# Changing a minibinder against an ArsR family regulator

The starting design is an 81-residue minibinder that lays its fourth strand alongside a strand of its target, an ArsR family transcriptional regulator from Corynebacterium.

Target: MDSLIERRLAELESRIVALEASASTRPDQKPTVRYDEVAGTVSFGGQAITGAGEVEYQWHRPTDYLRQEAFESSLERVGALAHPVRHAIMQQLLTTSTSVHELVELGIVSSTGTAYHHISALQASGWVRKKDGVLSIPPGRIIPLLTIVAAGENH

Starting binder: MSAAERPAEEIIADILRENPDAEVYEVEDADDLLPDLPPGVRIYVVILPDGTLVVFIEEDYGPYGPSLSWLRVYPDDEEEQ

Predicted complex (target, then binder):
């Protein structure tokens, strides 16, 4: 059911290209930055209905930003997920918000002390939010989390 | 890809045209929804009458031009309250 919307978007893009060509020959309208000089973009997105919420998400980043400024700064955030216990915590939170006590009762984490260690790392990296002892995934992290899982598949 | 070329203001105007009672706010941060956004982004939160939130994140990368990202959060199915 997206074909009508895609056709409308394509039609608008065609009109914009024509206007930009006209503006290039008519100096009364300043041109925007030319996109054909950009090293490109990396985009991801999706829509999901999970126990953590129903969201749609679209994220766009210039390639040069990702390979320079973002490359090192993303390491800590992505690295926080690279642990079997934290993986299990995130999988549980995709099903439902869960208290620290419940994580221990479910056997996901061996003790409350160990639980707080892992949760602190996940909170610091923005993967988990804690309110009144209940843990949840911020809505804007649902699709990024699933994207990391998808990128990690054997292709 | 050139998918993120539309300004947020243009899209929000379309939303307001279709939803006259929608509320629009420009905010300093949206940490409850999107933690740790980079500094210097423009953030708009649109609240639709049905409770749907649409968050736009608009950045200007200098010679790379503007970029627009977004998050839509649907309300829960529980309508009894």
């Amino acid at each position: 059911m997206d074909s009508l919307i895609e056709r409308r978007l394509a039609e608008l893009e065609s009109r914009i290209v024509a206007l930009e060509a006209s503006a290039s020959t008519r100096p009364d309208q300043k041109p925007t930055v030319r996109y054909d000089e950009v090293a490109g973009t990396v985009s991801f997105g999706g829509q999901a209905i999970t126990g953590a919420g129903e969201v749609e998400y679209q994220w766009h980043r210039p390639t040069d930003y990702l390979r320079q400024e973002a490359f090192e700064s993303s390491l800590e955030r992505v690295g926080a997920l690279a642990h079997p216990v934290r993986h299990a915590i995130m999988q549980q939170l995709l099903t439902t918000s869960t208290s620290v006590h419940e994580l221990v009762e479910l056997g996901i984490v061996s003790s409350t002390g160990t639980a707080y260690h892992h949760i602190s790392a996940l909170q610091a990296s923005g993967w988990v939010r804690k309110k009144d002892g209940v843990l949840s995934i911020p809505p804007g992290r649902i699709i990024p989390l699933l994207t990391i899982v998808a990128a990690g598949e054997n292709h | 890809m050139s998918a993120a070329e539309r300004p947020a203001e243009e899209i929000i105007a379309d939303i307001l045209r279709e939803n006259p009672d929608a509320e629009v706010y420009e905010v300093e941060d949206a940490d409850d929804l999107l933690p740790d956004l980079p500094p210097g982004v423009r953030i708009y939160v649109v609240i639709l009458p049905d409770g749907t939130l649409v968050v736009f994140i608009e950045e200007d990368y200098g010679p790379y031009g503007p970029s627009l990202s977004w998050l839509r959060v649907y309300p829960d199915d529980e309508e009894e309250q």

Binder Trp70, Arg72 and Tyr74 form backbone hydrogen bonds with target Gln58, Glu56 and Glu54. The binder loop from Asp32 to Pro35 rests by target Pro138 to Arg141, while binder Tyr61 lies against target Arg61, Pro62 and Tyr65.

Nothing here was tested at the bench: structures and binding effects all come from computation. Each design alters the working design, the best so far, and is compared with it.

## L68W

Is L68W good or bad for binding? Neither, by prediction, so it is left behind. On the fourth strand, binder Leu68 only grazes target His60. Tryptophan packs against that residue and makes backbone hydrogen bonds to it and to target Arg61. But the binder shifts and its Ser69 loses a hydrogen bond to His60, perhaps offsetting the gain.

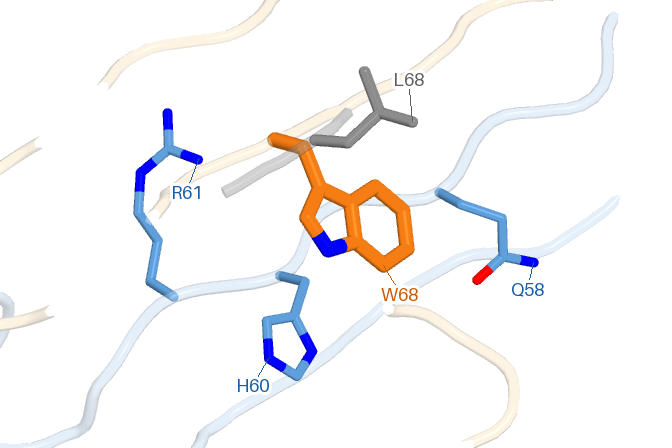
L68W beside target Gln58, His60 and Arg61, with the old side chain gray, the new one orange and target residues blue. Only one of the repeated predictions is pictured each time, with dashes for its possible hydrogen bonds; the text goes by what most predictions agree on, which may be fewer bonds.

## L33R/Y74F

Would L33R/Y74F loosen the binder's grip? Yes, the predicted grip is far weaker, and both changes are dropped. Binder Leu33 packs against target Pro139, a nonpolar surface that may suit arginine poorly. Phenylalanine lacks the hydroxyl with which binder Tyr74 can hydrogen-bond to target Glu56. No reliable pose emerges, so neither explanation can be checked.

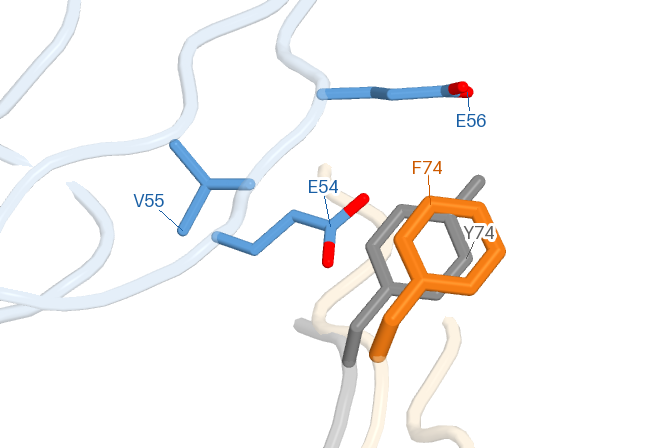
Y74F, laid onto the earlier pose, with target Glu54, Val55 and Glu56.

## D32Q/L33Y/E59K/Y74I

Does D32Q/L33Y/E59K/Y74I improve binding? No, it is a large predicted regression and is discarded. Besides replacing Leu33 and Tyr74, it alters binder Asp32, whose backbone bonds to target Arg129, and turns Glu59, the salt-bridge partner of target Arg61, positive. Repulsion is plausible, but the model cannot place this binder with confidence, and no single change can be blamed.

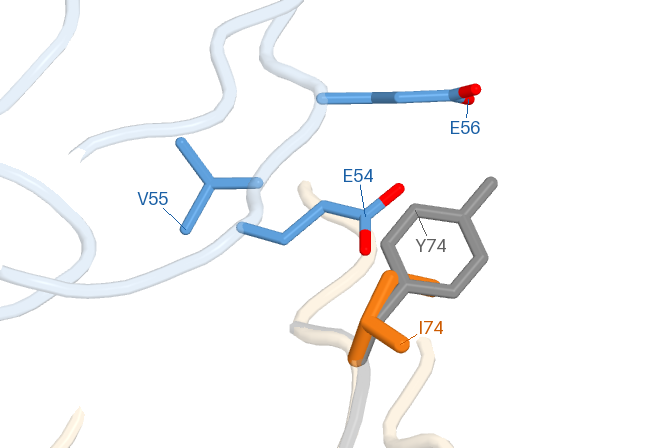
Y74I, laid onto the earlier pose, with target Glu54, Val55 and Glu56.

## L68Y/Y74E

Would L68Y/Y74E be preferred over the working design? No, the working design is expected to bind better and stays. Binder Tyr68 brushes target His60 much as leucine does. Binder Glu74 keeps the backbone bond to target Glu54, but brings a like charge close to it and loses tyrosine's contacts with target Glu56. An acid probably fits this acidic patch badly.

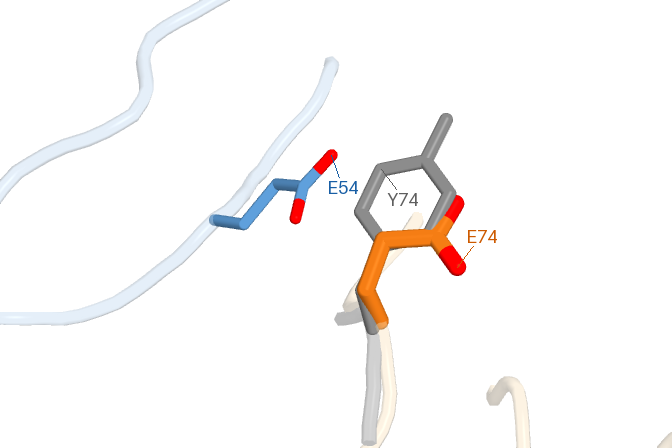
Y74E beside target Glu54.

## L34N

Is L34N beneficial, detrimental or neutral? Detrimental in the model, so leucine stays. Binder Leu34 packs against target Tyr57 and Gly140, whereas asparagine hardly reaches either in the shifted pose. This loop position seems to need more nonpolar surface than a small amide offers.

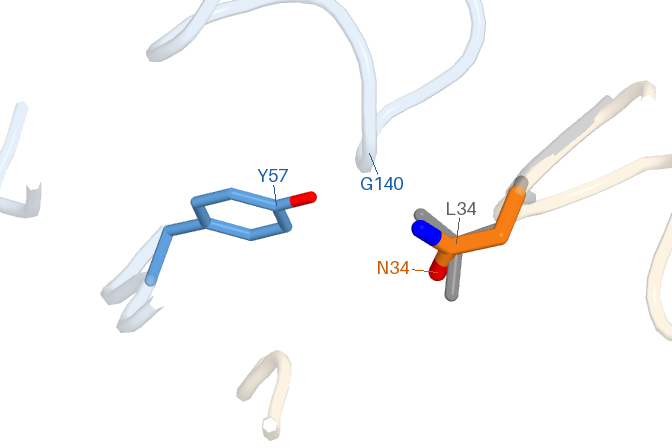
L34N with target Tyr57 and Gly140.

## Y61F

Good or bad for binding: Y61F? Good, the model predicts, and it joins the working design. The binder's ring still packs against target Arg61, Pro62 and Tyr65, but the hydrogen bond to Arg61 goes and the pose shifts. Possibly the ring is what matters here, and the hydroxyl does not repay the cost of shedding its water.

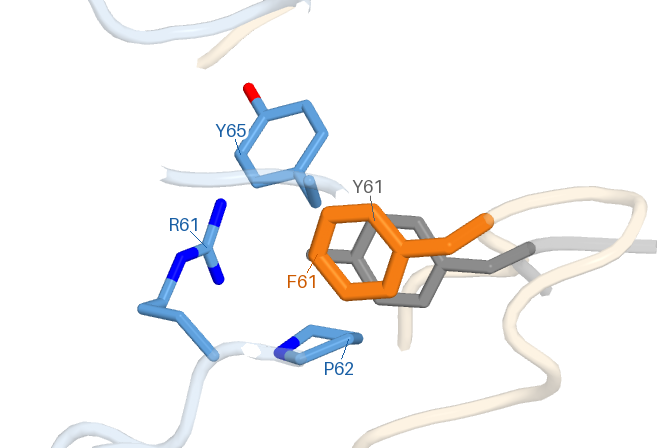
Y61F with target Arg61, Pro62 and Tyr65.

## I57W/Y74N

Would an I57W/Y74N binder lose grip? Yes, its modelled grip loosens greatly, and it is set aside. On the binder's third strand, Ile57 packs against target Trp59; tryptophan meets target Tyr57 instead. Binder Asn74 hydrogen-bonds to target Glu54 but gives up Glu56. Binder Leu34, Pro35 and Ser69 also lose contacts, suggesting that the bulky ring, the lost tyrosine or both unseat the interface.

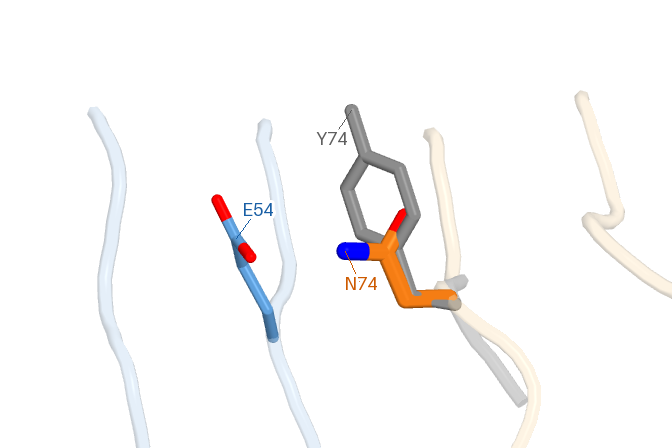
Y74N beside target Glu54.

## E9A/I57V

Is E9A/I57V an improvement? Yes, a predicted one, and both changes are kept. In the binder's first helix, Glu9 has no lasting target contact, while alanine packs against target Ile16. Binder Val57 retains the packing on target Trp59, though Leu34 leaves target Tyr57 as the pose shifts. The new nonpolar contact may help, but neither change is tried alone.

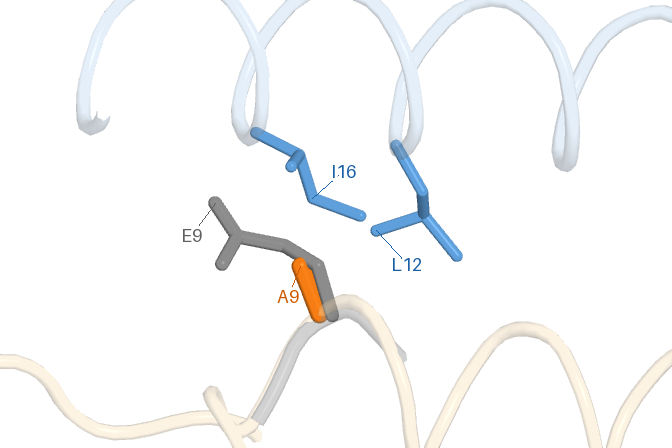
E9A with target Leu12 and Ile16.

## E5R

Would E5R engage the target better than the working design? No, neither has a predicted edge, so Glu5 remains. Neither side chain at this binder loop position holds a steady target contact, which may explain why reversing the charge matters little. Binder Pro35 loses its backbone bond to target Arg141 without evident cost.

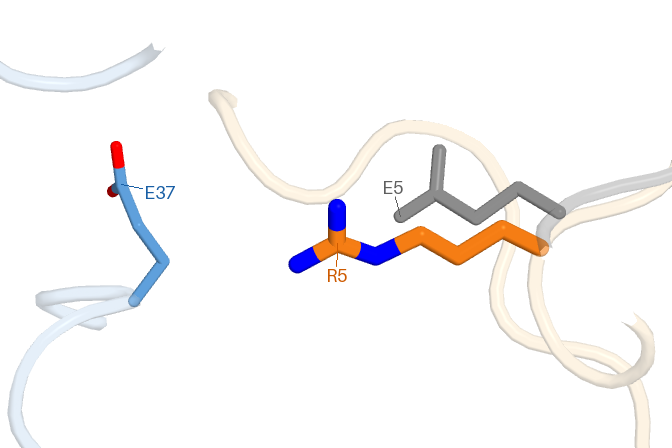
E5R with target Glu37.

## E23R/D36Q

Which describes E23R/D36Q: beneficial, detrimental or neutral? Neutral, as computed, and the pair is not adopted. Binder position 23 stays clear of the target. In the binder loop, Asp36 forms a salt bridge with target Arg77; glutamine hydrogen-bonds to Arg77 and the Ala124 backbone and packs against Ser125. This looks like an even trade, although binder Tyr64 also loses contacts.

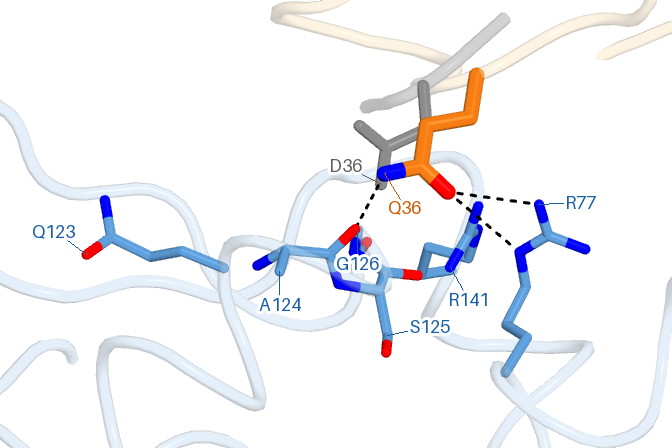
D36Q with target Arg77, Gln123 to Gly126, and Arg141.

## D36Y

Is D36Y good or bad for binding? Neither, according to the prediction, so the working design stands. The binder's tyrosine gives up the Arg77 salt bridge, bonds to the backbone of target Gln123 and packs against Ser125 and Gly126. Binder Pro35 loses its bond to target Arg141. The salt bridge appears replaceable by other contacts.

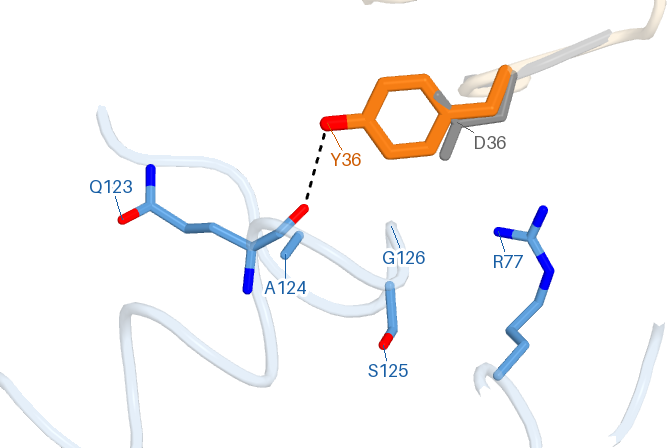
D36Y with target Arg77 and Gln123 to Gly126.

## L34M/D36Q/V54I/E80A

Would L34M/D36Q/V54I/E80A weaken the grip? No, the grip is expected to tighten, and all four changes carry forward. Binder Leu34 by now lies against target Trp59 and Gly140; methionine spans Tyr57 and Trp59. Binder Gln36 exchanges the salt bridge for contacts with target Ala124 and Ser125, while binder positions 54 and 80 have no steady partner. A flexible nonpolar chain should suit the aromatic rings, but the credit belongs to the set.

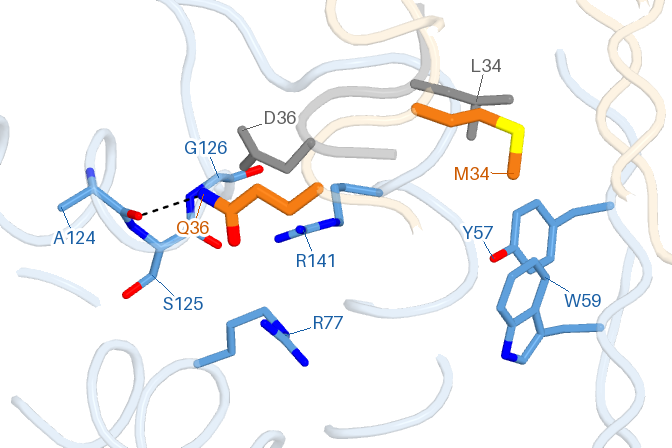
L34M and D36Q among target Tyr57, Trp59, Arg77, Ala124 and Ser125.

## D21G/R42Q

Does D21G/R42Q improve binding? No, predicted binding is about the same, and neither change is kept. Binder positions 21, in a loop, and 42, on the second strand, lack steady target contacts before and after, which fits the result even though the pose moves.

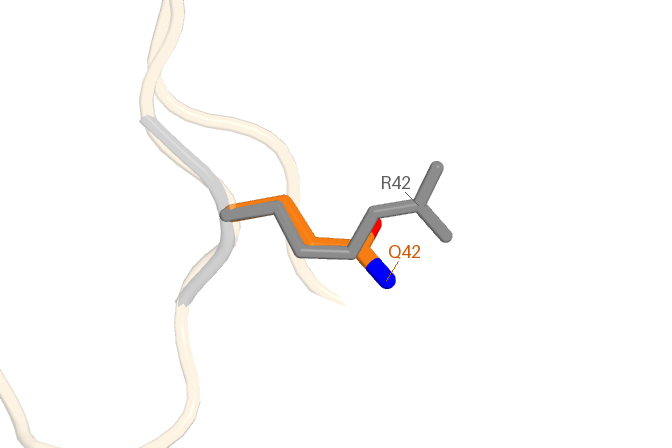
R42Q, with no target residue close enough to draw.

## Y44G/L71A

Would Y44G/L71A be preferred for engaging the target? No, the working design is predicted to bind far better and is retained. Binder Leu71 packs against target Val55, Tyr57, Pro139 and Gly140; alanine reaches only Tyr57, probably leaving a hollow. Binder Tyr44 has no steady target contact, but glycine could destabilize its strand. New contacts from the binder's helix do not make up the difference.

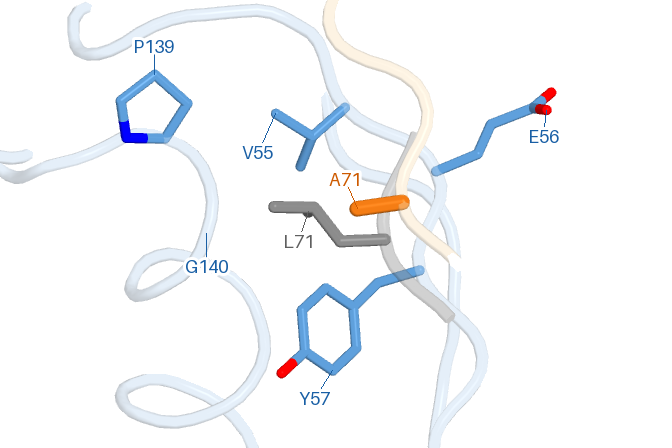
L71A with target Val55, Glu56, Tyr57, Pro139 and Gly140.

## V24A/G62N

Is V24A/G62N beneficial, detrimental or neutral? Beneficial by prediction, and it becomes the working design. Neither original residue holds a target contact. Binder Ala24 merely skims target Arg8, but Asn62 and Tyr64 now make backbone bonds with target Tyr35. Binder Pro63 packs against target Arg34, and Gln36 bonds to target Arg77. Asparagine may steady the loop for this pairing, though its effect is not isolated.

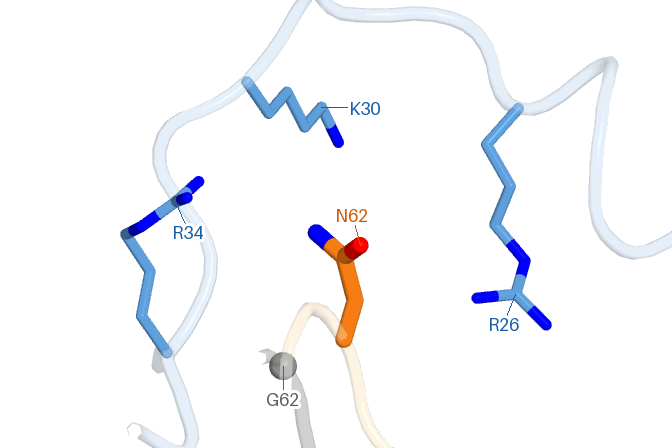
G62N with target Arg26, Lys30 and Arg34.

## L16A/M34K

Good or bad for binding: L16A/M34K? Bad, in the model, so both are dropped. In the binder's helix, Ala16 packs against target Leu12, where leucine has no steady contact. Binder Lys34 keeps methionine's packing on target Tyr57 and adds a hydrogen bond to it, but sits near positive target Arg141. That repulsion, and lost contacts at target Arg34, Tyr35 and Trp59, may outweigh the gains.

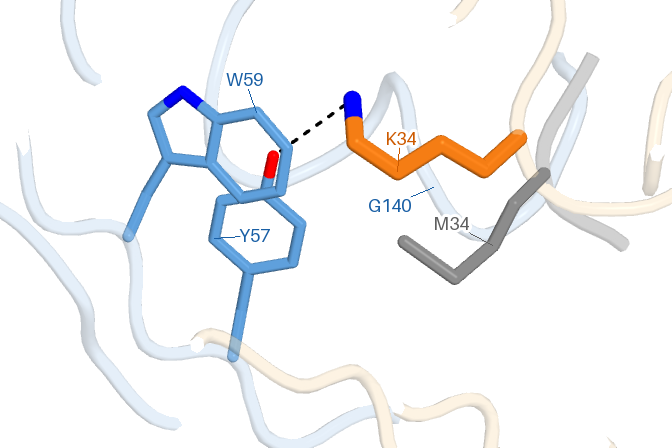
M34K with target Tyr57, Trp59 and Gly140.

## L33F/P38V

Would L33F/P38V cost the binder grip? Yes, a great deal by prediction, and it is rejected. Binder Phe33 keeps leucine's contacts with target Pro139 and Gly140. Val38 loses proline's packing on target Trp59, and binder residues 61 to 63 lose contacts with target Arg34 and Tyr35. Proline may help shape its loop, but the larger ring at 33 could also contribute.

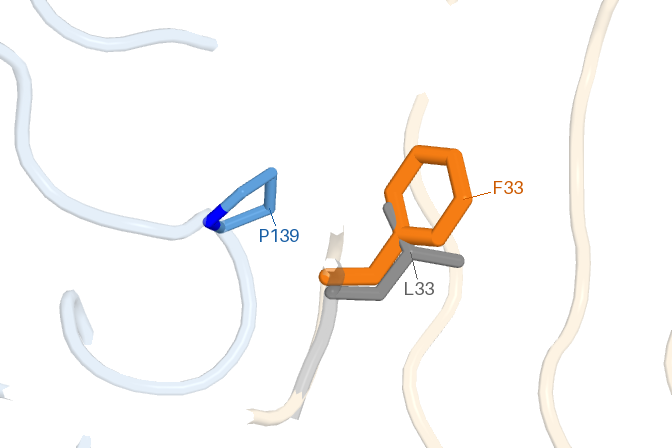
L33F beside target Pro139.

## Q36R

Is Q36R an improvement? No, the model predicts a large regression, so glutamine stays. Binder Arg36 still bonds to the target's Ala124 backbone, but loses the Ser125 packing and replaces the hydrogen bond to Arg77 with a close like charge. The pose shifts, and binder Pro35, Asn62 and Pro63 lose contacts. Since aspartate, glutamine and tyrosine are all tolerated, positive charge is the likely problem.

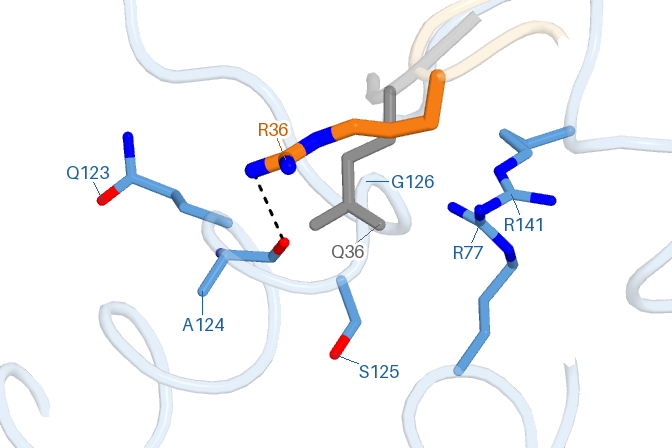
Q36R with target Arg77, Gln123 to Gly126, and Arg141.

## What this target wants

The best design carries E9A/V24A/L34M/D36Q/V54I/I57V/Y61F/G62N/E80A. It has a confidently modelled interface and is predicted to bind far better than the start.

Final binder: MSAAERPAAEIIADILRENPDAEAYEVEDADDLMPQLPPGVRIYVVILPDGTLIVFVEEDFNPYGPSLSWLRVYPDDEEAQ

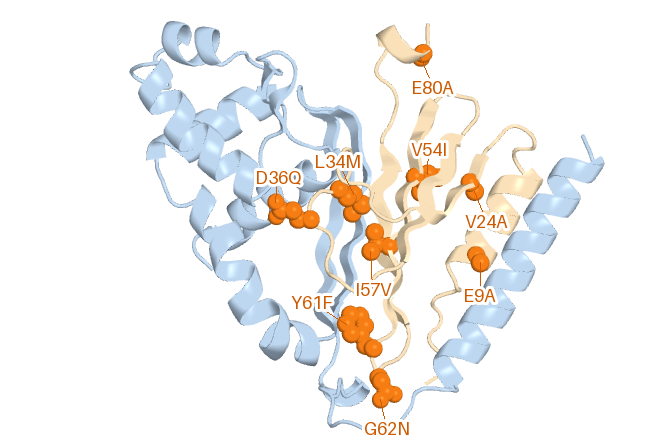
The final complex, target pale blue and binder pale orange, with side chains that differ from the start as orange spheres.

The predictions favor keeping the binder's fourth strand paired with the target, with Leu71 filling the site by target Val55 and Pro139, and Tyr74 against target Glu54 and Glu56. They also favor keeping binder Leu33 and Pro38. Every design replacing one of these four fares worse, though always with other changes present.

Near target Tyr57 and Trp59, the model favors leucine or methionine at binder position 34 and a compact aliphatic residue at 57. It prefers phenylalanine to tyrosine at 61, followed by a loop that pairs with target Tyr35, as with Asn62. Small, nonpolar Ala9 appears to suit target Ile16.

The predictions argue against shrinking the nonpolar contacts at binder positions 34 and 71, and against facing like charges: an acid at 74 beside target Glu54, or a base at 34 or 36 beside target Arg141 or Arg77.